# Reshaping a minibinder against human Hikeshi

The starting design was a helical minibinder of 83 residues, and it had no reliably predicted position on its target, the human protein Hikeshi. All structures and binding outcomes described here were computed, and none was measured in an assay.

Target sequence: MFGCLVAGRLVQTAAQQVAEDKFVFDLPDYESINHVVVFMLGTIPFPEGMGGSVYFSYPDSNGMPVWQLLGFVTNGKPSAIFKISGLKSGEGSQHPFGAMNIVRTPSVAQIGISVELLDSMAQQTPVGNAAVSSVDSFTQFTQKMLDNFYNFASSFAVSQAQMTPSPSEMFIPANVVLKWYENFQRRLAQNPLFW

Starting binder sequence: SPIQEEFEKYMERAEYYFEWAEKYYELGDKEYALLFFEFAARIFRQAAKLAKKNNDPESYKEAIEYAEEAQKYAEEIQKELEK

Co-folded model of the target and the binder:
Amino acid sequence: MFGCLVAGRLVQTAAQQVAEDKFVFDLPDYESINHVVVFMLGTIPFPEGMGGSVYFSYPDSNGMPVWQLLGFVTNGKPSAIFKISGLKSGEGSQHPFGAMNIVRTPSVAQIGISVELLDSMAQQTPVGNAAVSSVDSFTQFTQKMLDNFYNFASSFAVSQAQMTPSPSEMFIPANVVLKWYENFQRRLAQNPLFW
Amino acid sequence: SPIQEEFEKYMERAEYYFEWAEKYYELGDKEYALLFFEFAARIFRQAAKLAKKNNDPESYKEAIEYAEEAQKYAEEIQKELEK
Repeated sequence: MFGCLVAGRLVQTAAQQVAEDKFVFDLPDYESINHVVVFMLGTIPFPEGMGGSVYFSYPDSNGMPVWQLLGFVTNGKPSAIFKISGLKSGEGSQHPFGAMNIVRTPSVAQIGISVELLDSMAQQTPVGNAAVSSVDSFTQFTQKMLDNFYNFASSFAVSQAQMTPSPSEMFIPANVVLKWYENFQRRLAQNPLFW
Repeated sequence: SPIQEEFEKYMERAEYYFEWAEKYYELGDKEYALLFFEFAARIFRQAAKLAKKNNDPESYKEAIEYAEEAQKYAEEIQKELEK
């Protein structure tokens, strides 16, 4: 499944599933958000030949949703950072969410993830501002930090998932977050560019 | 012709992905570079099919050569990621 992170906010891990292949996160107070991180949660991959198209939606002046393609997440690129600050006045793009009855408040933006065939994803072109944010050095550092956290935490979840009452669910012991934080801080203090 | 116009749109989209794949690779995002080279290769091959349908062997050859180049880069990056 998926996670969604905005700097200074709690990570969201409980997407609203609006169709078998479509997932949504709400972003309240979206005008204050500059970047959004979207990532795959757990170890369940996309089916072979499939991936996720990631969209950003905000209400226009009439309250109607405007959807813009940010980019993609795939088994080979399981996390990505998107700059959305420049998109809040942009034009909409073609998208797969237009026929869905998705309820939201007018001041809340949304991140939509559509699970699609890679061939279908290749027919789309992300908006230029979002693509720029995934190549700058700050975005690269943040991406490496998230990959480091995901890999560290996942190794503990796999070893402990066999002991849970619900083996289909993934769990992370509470102390893993603290272990990661302390290790990352120590490494960064020793070499600010270790990333 | 309508087929020629569609061919040109596909070539332009594939070139977009190819160019961004190169940029992602230069910046160290090998995973996105791989994805975009794979997308470019897929679309160049679709353009080649349109060129064949339009009985245009020069455009067919051009599209296939670009598709093979993009696929070669994708395969090289895939090997780098599997180390």

Each design was made by swapping binder residues in the baseline, meaning the best design so far, and was then compared with that baseline.

## Design 1: L27W+E31S+I43V

These swaps changed L27 in the binder's first helix and E31 and I43 in its second. Without a settled pose, the old residues had no assignable contacts. Predicted binding went up sharply, and this design became the baseline.

W27 lay against target A131, V132 and S133, while its backbone hydrogen-bonded to target S134. S31 bonded to the backbone of target G76 and touched target K77, and V43 rested on target A122. The broad tryptophan ring may have anchored the binder on a target loop, but no swap could be credited alone.

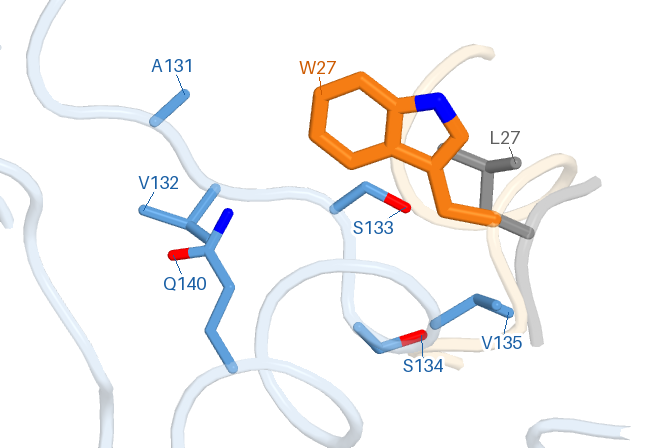
L27W near target A131, V132, S133 and S134, with the old side chain gray, the new one orange and target residues blue. In every panel, a dashed line is a polar contact in that particular model; the discussion ignores those that don't recur across predictions.

## Design 2: W27Y+L35Y

Binder W27 had covered target residues 131 to 133, and L35, in helix 2, had pressed against target F72 and T74. When both became tyrosine, predicted binding was greatly weakened, and the swaps were dropped.

The binder no longer had a dependable pose. Tyrosine may have offered too little surface at position 27, or too much bulk and polarity at 35.

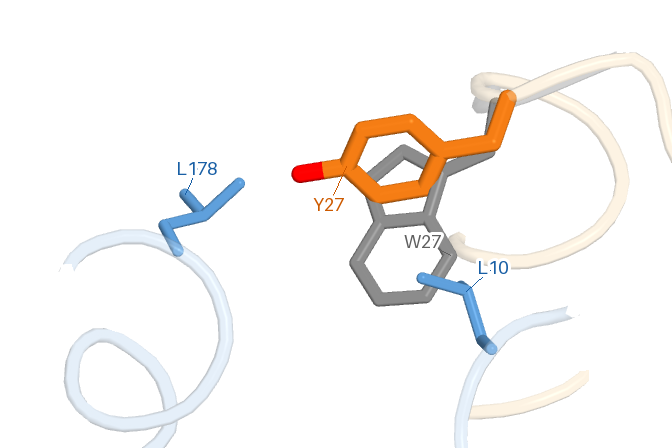
W27Y, with the old binder laid onto the new pose and target L10 and L178 drawn.

## Design 3: Y16W+F36Y

Binder Y16, in helix 1, had touched target T125 and P126 and hydrogen-bonded to the latter's backbone. F36, in helix 2, had leaned on target F72. The variant's modelled grip was looser than before, so the baseline stood.

Both new rings kept the packing, but the hydrogen bond disappeared, as did the contact between binder W20 and target G128. These losses may have outweighed new contacts from binder Y10 to target Q123 and from binder D29 to target S134.

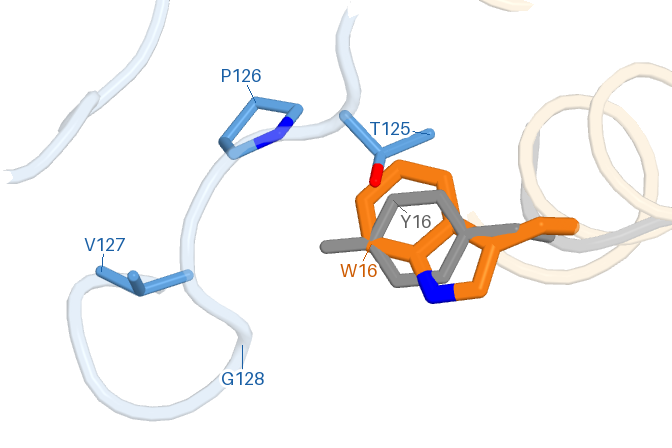
Y16W beside target T125, P126, V127 and G128.

## Design 4: S31E

Binder S31 had bonded to the backbone of target G76 and touched target K77. Per the model, restoring the original glutamate enhanced recognition of the target, and the swap was carried forward.

E31 lay against both residues without that hydrogen bond, and binder Y16 lost its packing with target P126. A negative charge probably suited the neighboring target lysine, although E31 formed no salt bridge. Evidently, the first design's gain had not required serine.

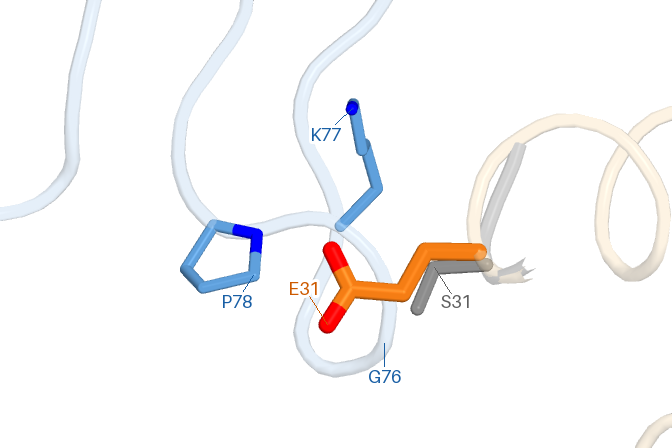
S31E beside target G76, K77 and P78.

## Design 5: Y10M+Q46K

Binder Y10, in helix 1, had only grazed target Q123, while Q46, in helix 2, had hydrogen-bonded to it. Computed binding was flat, and neither swap was kept.

M10 made no lasting contact, and K46 merely brushed target D119 and Q123. Binder R13 lost a hydrogen bond to target Q123, but binder Y17 reached target F72 and binder D29 bonded to target S134. Gains and losses may have cancelled.

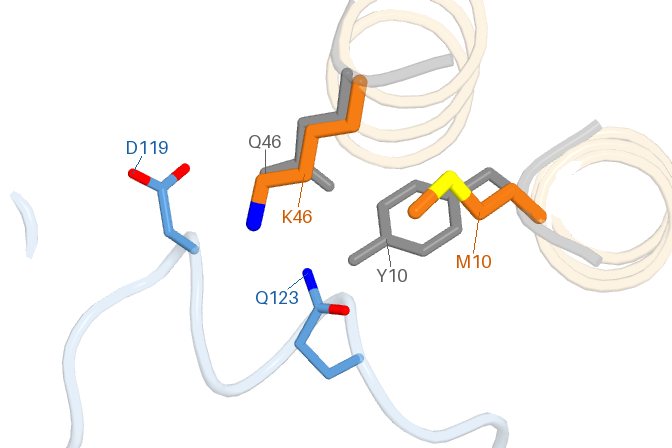
Q46K and Y10M with target D119 and Q123.

## Design 6: F36Y

Binder F36 had rested on target F72. When F36Y was introduced alone, predicted binding was essentially unchanged, and the baseline kept phenylalanine.

Y36 met the same target ring, so the added hydroxyl seemed tolerated but unhelpful. This pointed to Y16W as the likelier liability in design 3, although the baselines differed.

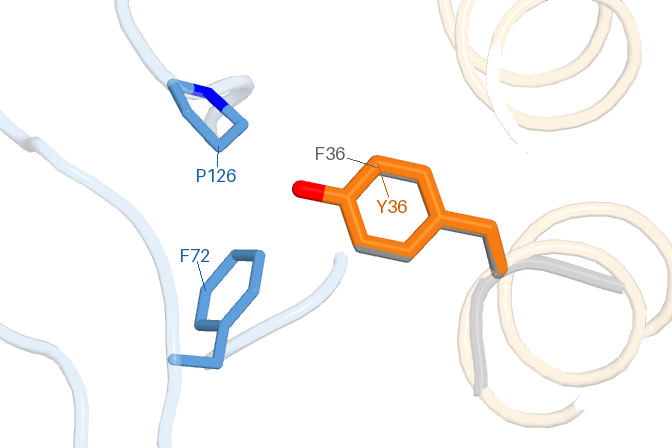
F36Y beside target F72 and P126.

## Design 7: Y16K+Y17M

Both helix 1 tyrosines had touched target T125, and Y17 had also reached target A122 and P126. Each had hydrogen-bonded to the target backbone, Y16 at P126 and Y17 at Q124. The variant's predicted grip was far looser, and it was set aside.

No trustworthy pose remained. The flexible replacements probably could not match rings that both covered the loop and held hydrogen-bonding groups against it, though either swap could have been responsible.

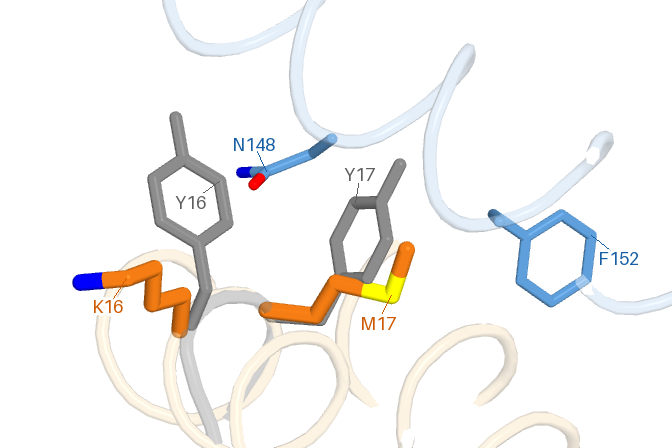
Y17M and Y16K, with the old binder laid onto the new pose and target N148 and F152 drawn.

## Design 8: Y16W+Y17H+K23R

The same tyrosines, which had held the target loop around T125, were changed along with K23, a helix 1 residue with no persistent target contact. Per the model, the combination enhanced recognition, and all three swaps entered the baseline.

H17 touched target T125 and hydrogen-bonded to the backbones of target A122 and Q124. W16 retained the packing but lost its hydrogen bond, and R23 remained unengaged. Binder F36 gained contact with target P126, and binder R42 with target A122. Histidine's compact ring, with two nitrogens available for bonding, offered a plausible explanation, but it was never tested alone.

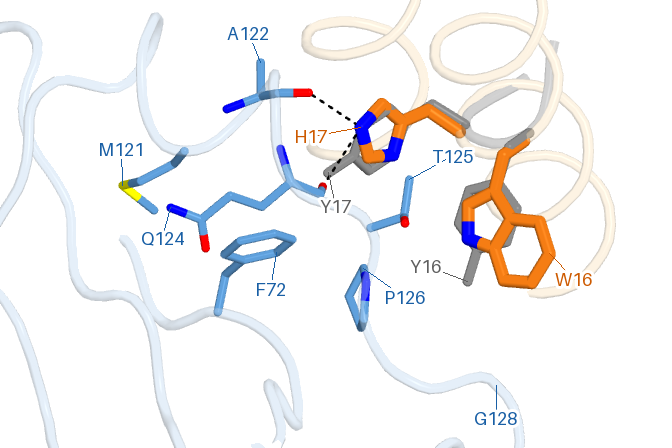
Y17H and Y16W near target A122, Q124, T125 and P126.

## Design 9: Y10L+E26D+F36Y

Binder Y10 had skimmed target Q123, E26 in helix 1 had lacked a steady partner, and F36 had touched target F72 and P126. Predicted binding came out flat, leaving the baseline in place.

L10 and D26 engaged no more than their predecessors, while Y36 kept only target F72. Binder D29 gained contacts with target S134, and binder R42 lost target L118. Positions 10 and 26 were probably too peripheral to matter much.

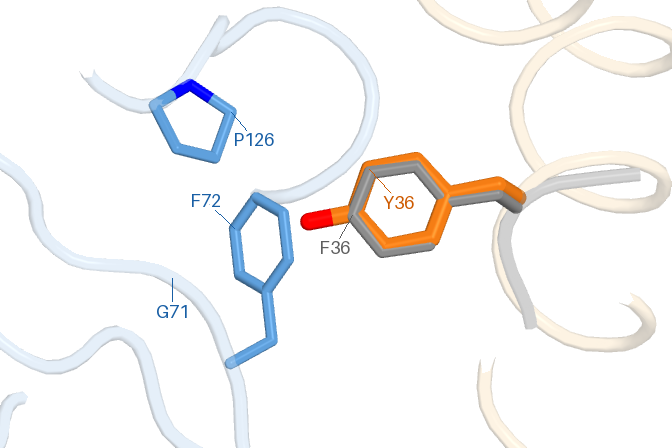
F36Y with target G71, F72 and P126.

## Design 10: W20H

Binder W20, in helix 1, had lain over target G128 and A131. With histidine in its place, computed binding was severely weakened, so tryptophan stayed.

Binder H20 and R23 both hydrogen-bonded to target N129, and binder Y32 reached target A131. However, the original packing at position 20 vanished, and binder W27 lost its hold on target V132, S133 and S134. Small target residues leave room for a broad ring to lie close, and the new polar bonds apparently could not replace that fit.

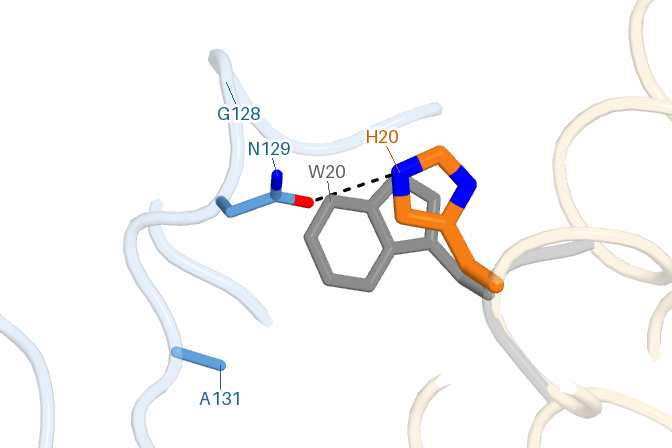
W20H beside target G128, N129 and A131.

## Design 11: Q46K

In this baseline, binder Q46 had made only glancing contact with target D119 and Q123. The lysine variant's modelled grip was no tighter or looser than before, and it was not adopted.

K46 settled against target Q123, perhaps offsetting the loss of binder W27's backbone bond to target S134 and binder R42's contact with target L118.

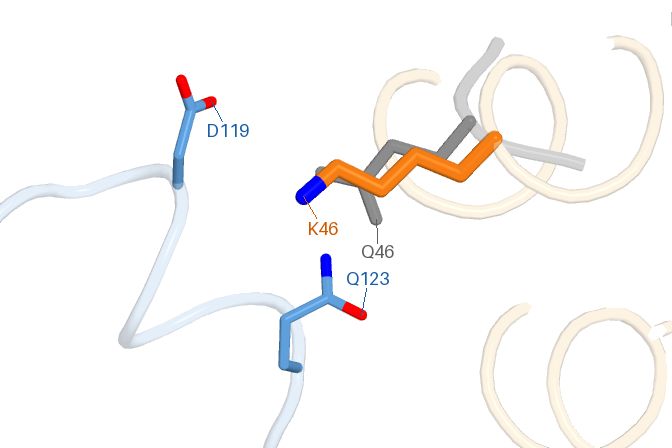
Q46K beside target D119 and Q123.

## Design 12: W16Y+Q46K

Binder W16 had rested on target T125 without a hydrogen bond, and Q46 had scarcely reached target D119 and Q123. Per the model, this pair enhanced recognition, and it became the baseline.

Y16 kept the packing and bonded to the backbones of target P126 and G128. K46 lay against target Q123, while binder R42 again lost target L118. Because Q46K alone had been neutral, the gain probably came from tyrosine and its hydrogen bonds, though the swaps may have cooperated.

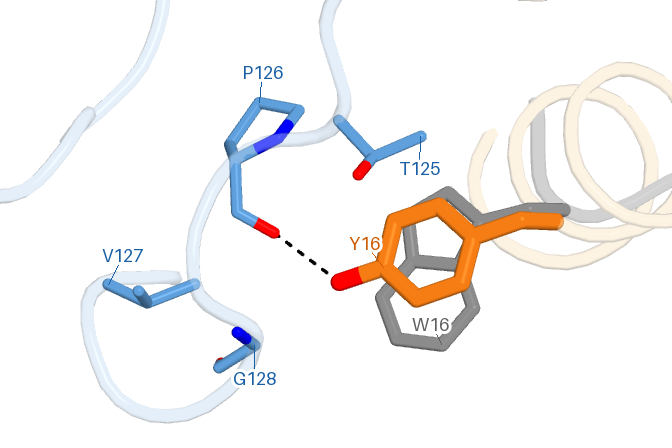
W16Y beside target T125, P126, V127 and G128.

## Design 13: K46T

Binder K46 had leaned on target Q123. With threonine there, predicted binding was flat, and lysine was retained.

The shorter T46 hardly reached that glutamine, suggesting that the contact had contributed little.

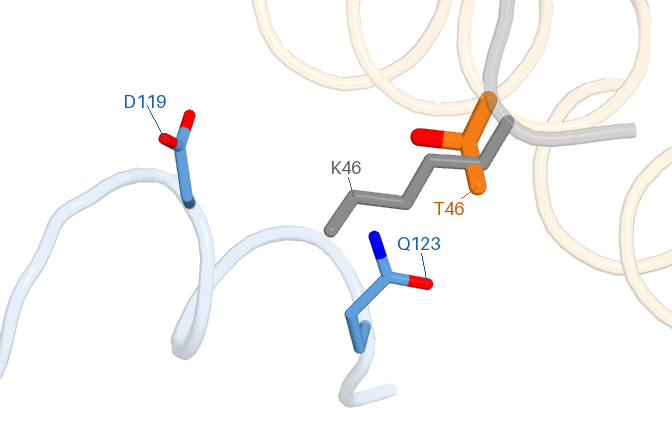
K46T beside target D119 and Q123.

## Design 14: F39Y

Binder F39, in helix 2, had nestled among target F72, L118, M121 and A122. When tyrosine was introduced, predicted binding was greatly weakened, and the swap was discarded.

The binder could no longer be placed with confidence. In such nonpolar surroundings, the hydroxyl probably lacked room or a hydrogen-bonding partner.

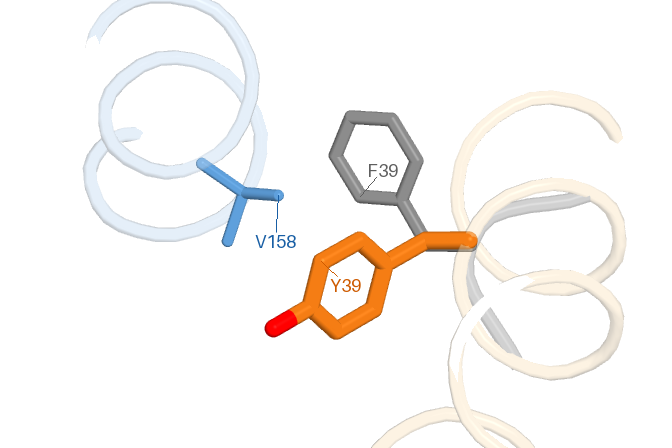
F39Y, with the old binder laid onto the new pose and target V158 drawn.

## The resulting binder

Design 12 was the best overall, differing from the start by Y17H+K23R+L27W+I43V+Q46K. It had a confidently modelled interface and far better predicted binding than the starting design.

Final binder sequence: SPIQEEFEKYMERAEYHFEWAERYYEWGDKEYALLFFEFAARVFRKAAKLAKKNNDPESYKEAIEYAEEAQKYAEEIQKELEK

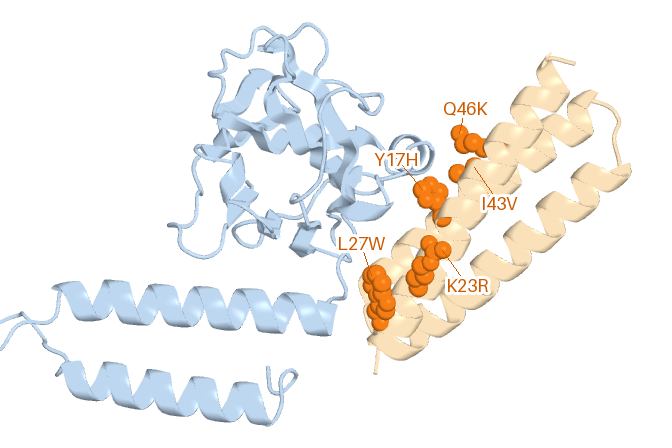
The whole final complex, with the target pale blue, the binder pale orange and side chains that differ from the start as orange spheres.

## What Hikeshi wants from a binder

The predictions favored two helices sharing the interface. Along binder helix 1, they favored tryptophans at 20 and 27 to cover the target stretch from G128 to S133, and rings that could hydrogen-bond to target backbone at 16 and 17, with tyrosine and histidine respectively the best pair tried. Binder R13 added bonds to target Q123.

Along binder helix 2, the favored design placed F39 in the nonpolar patch, Y32, L35 and F36 around target F72, and V43 on target A122. Complementary charges flanked these contacts, with binder D29 and E31 beside target K77, and binder R42 paired with target D119.

Binder positions 10, 26, 36 and 46 tolerated the swaps tried. The predictions argued against shrinking W20 to histidine, adding a hydroxyl to F39, replacing both rings at 16 and 17 with flexible chains, or putting tyrosines at 27 and 35 together.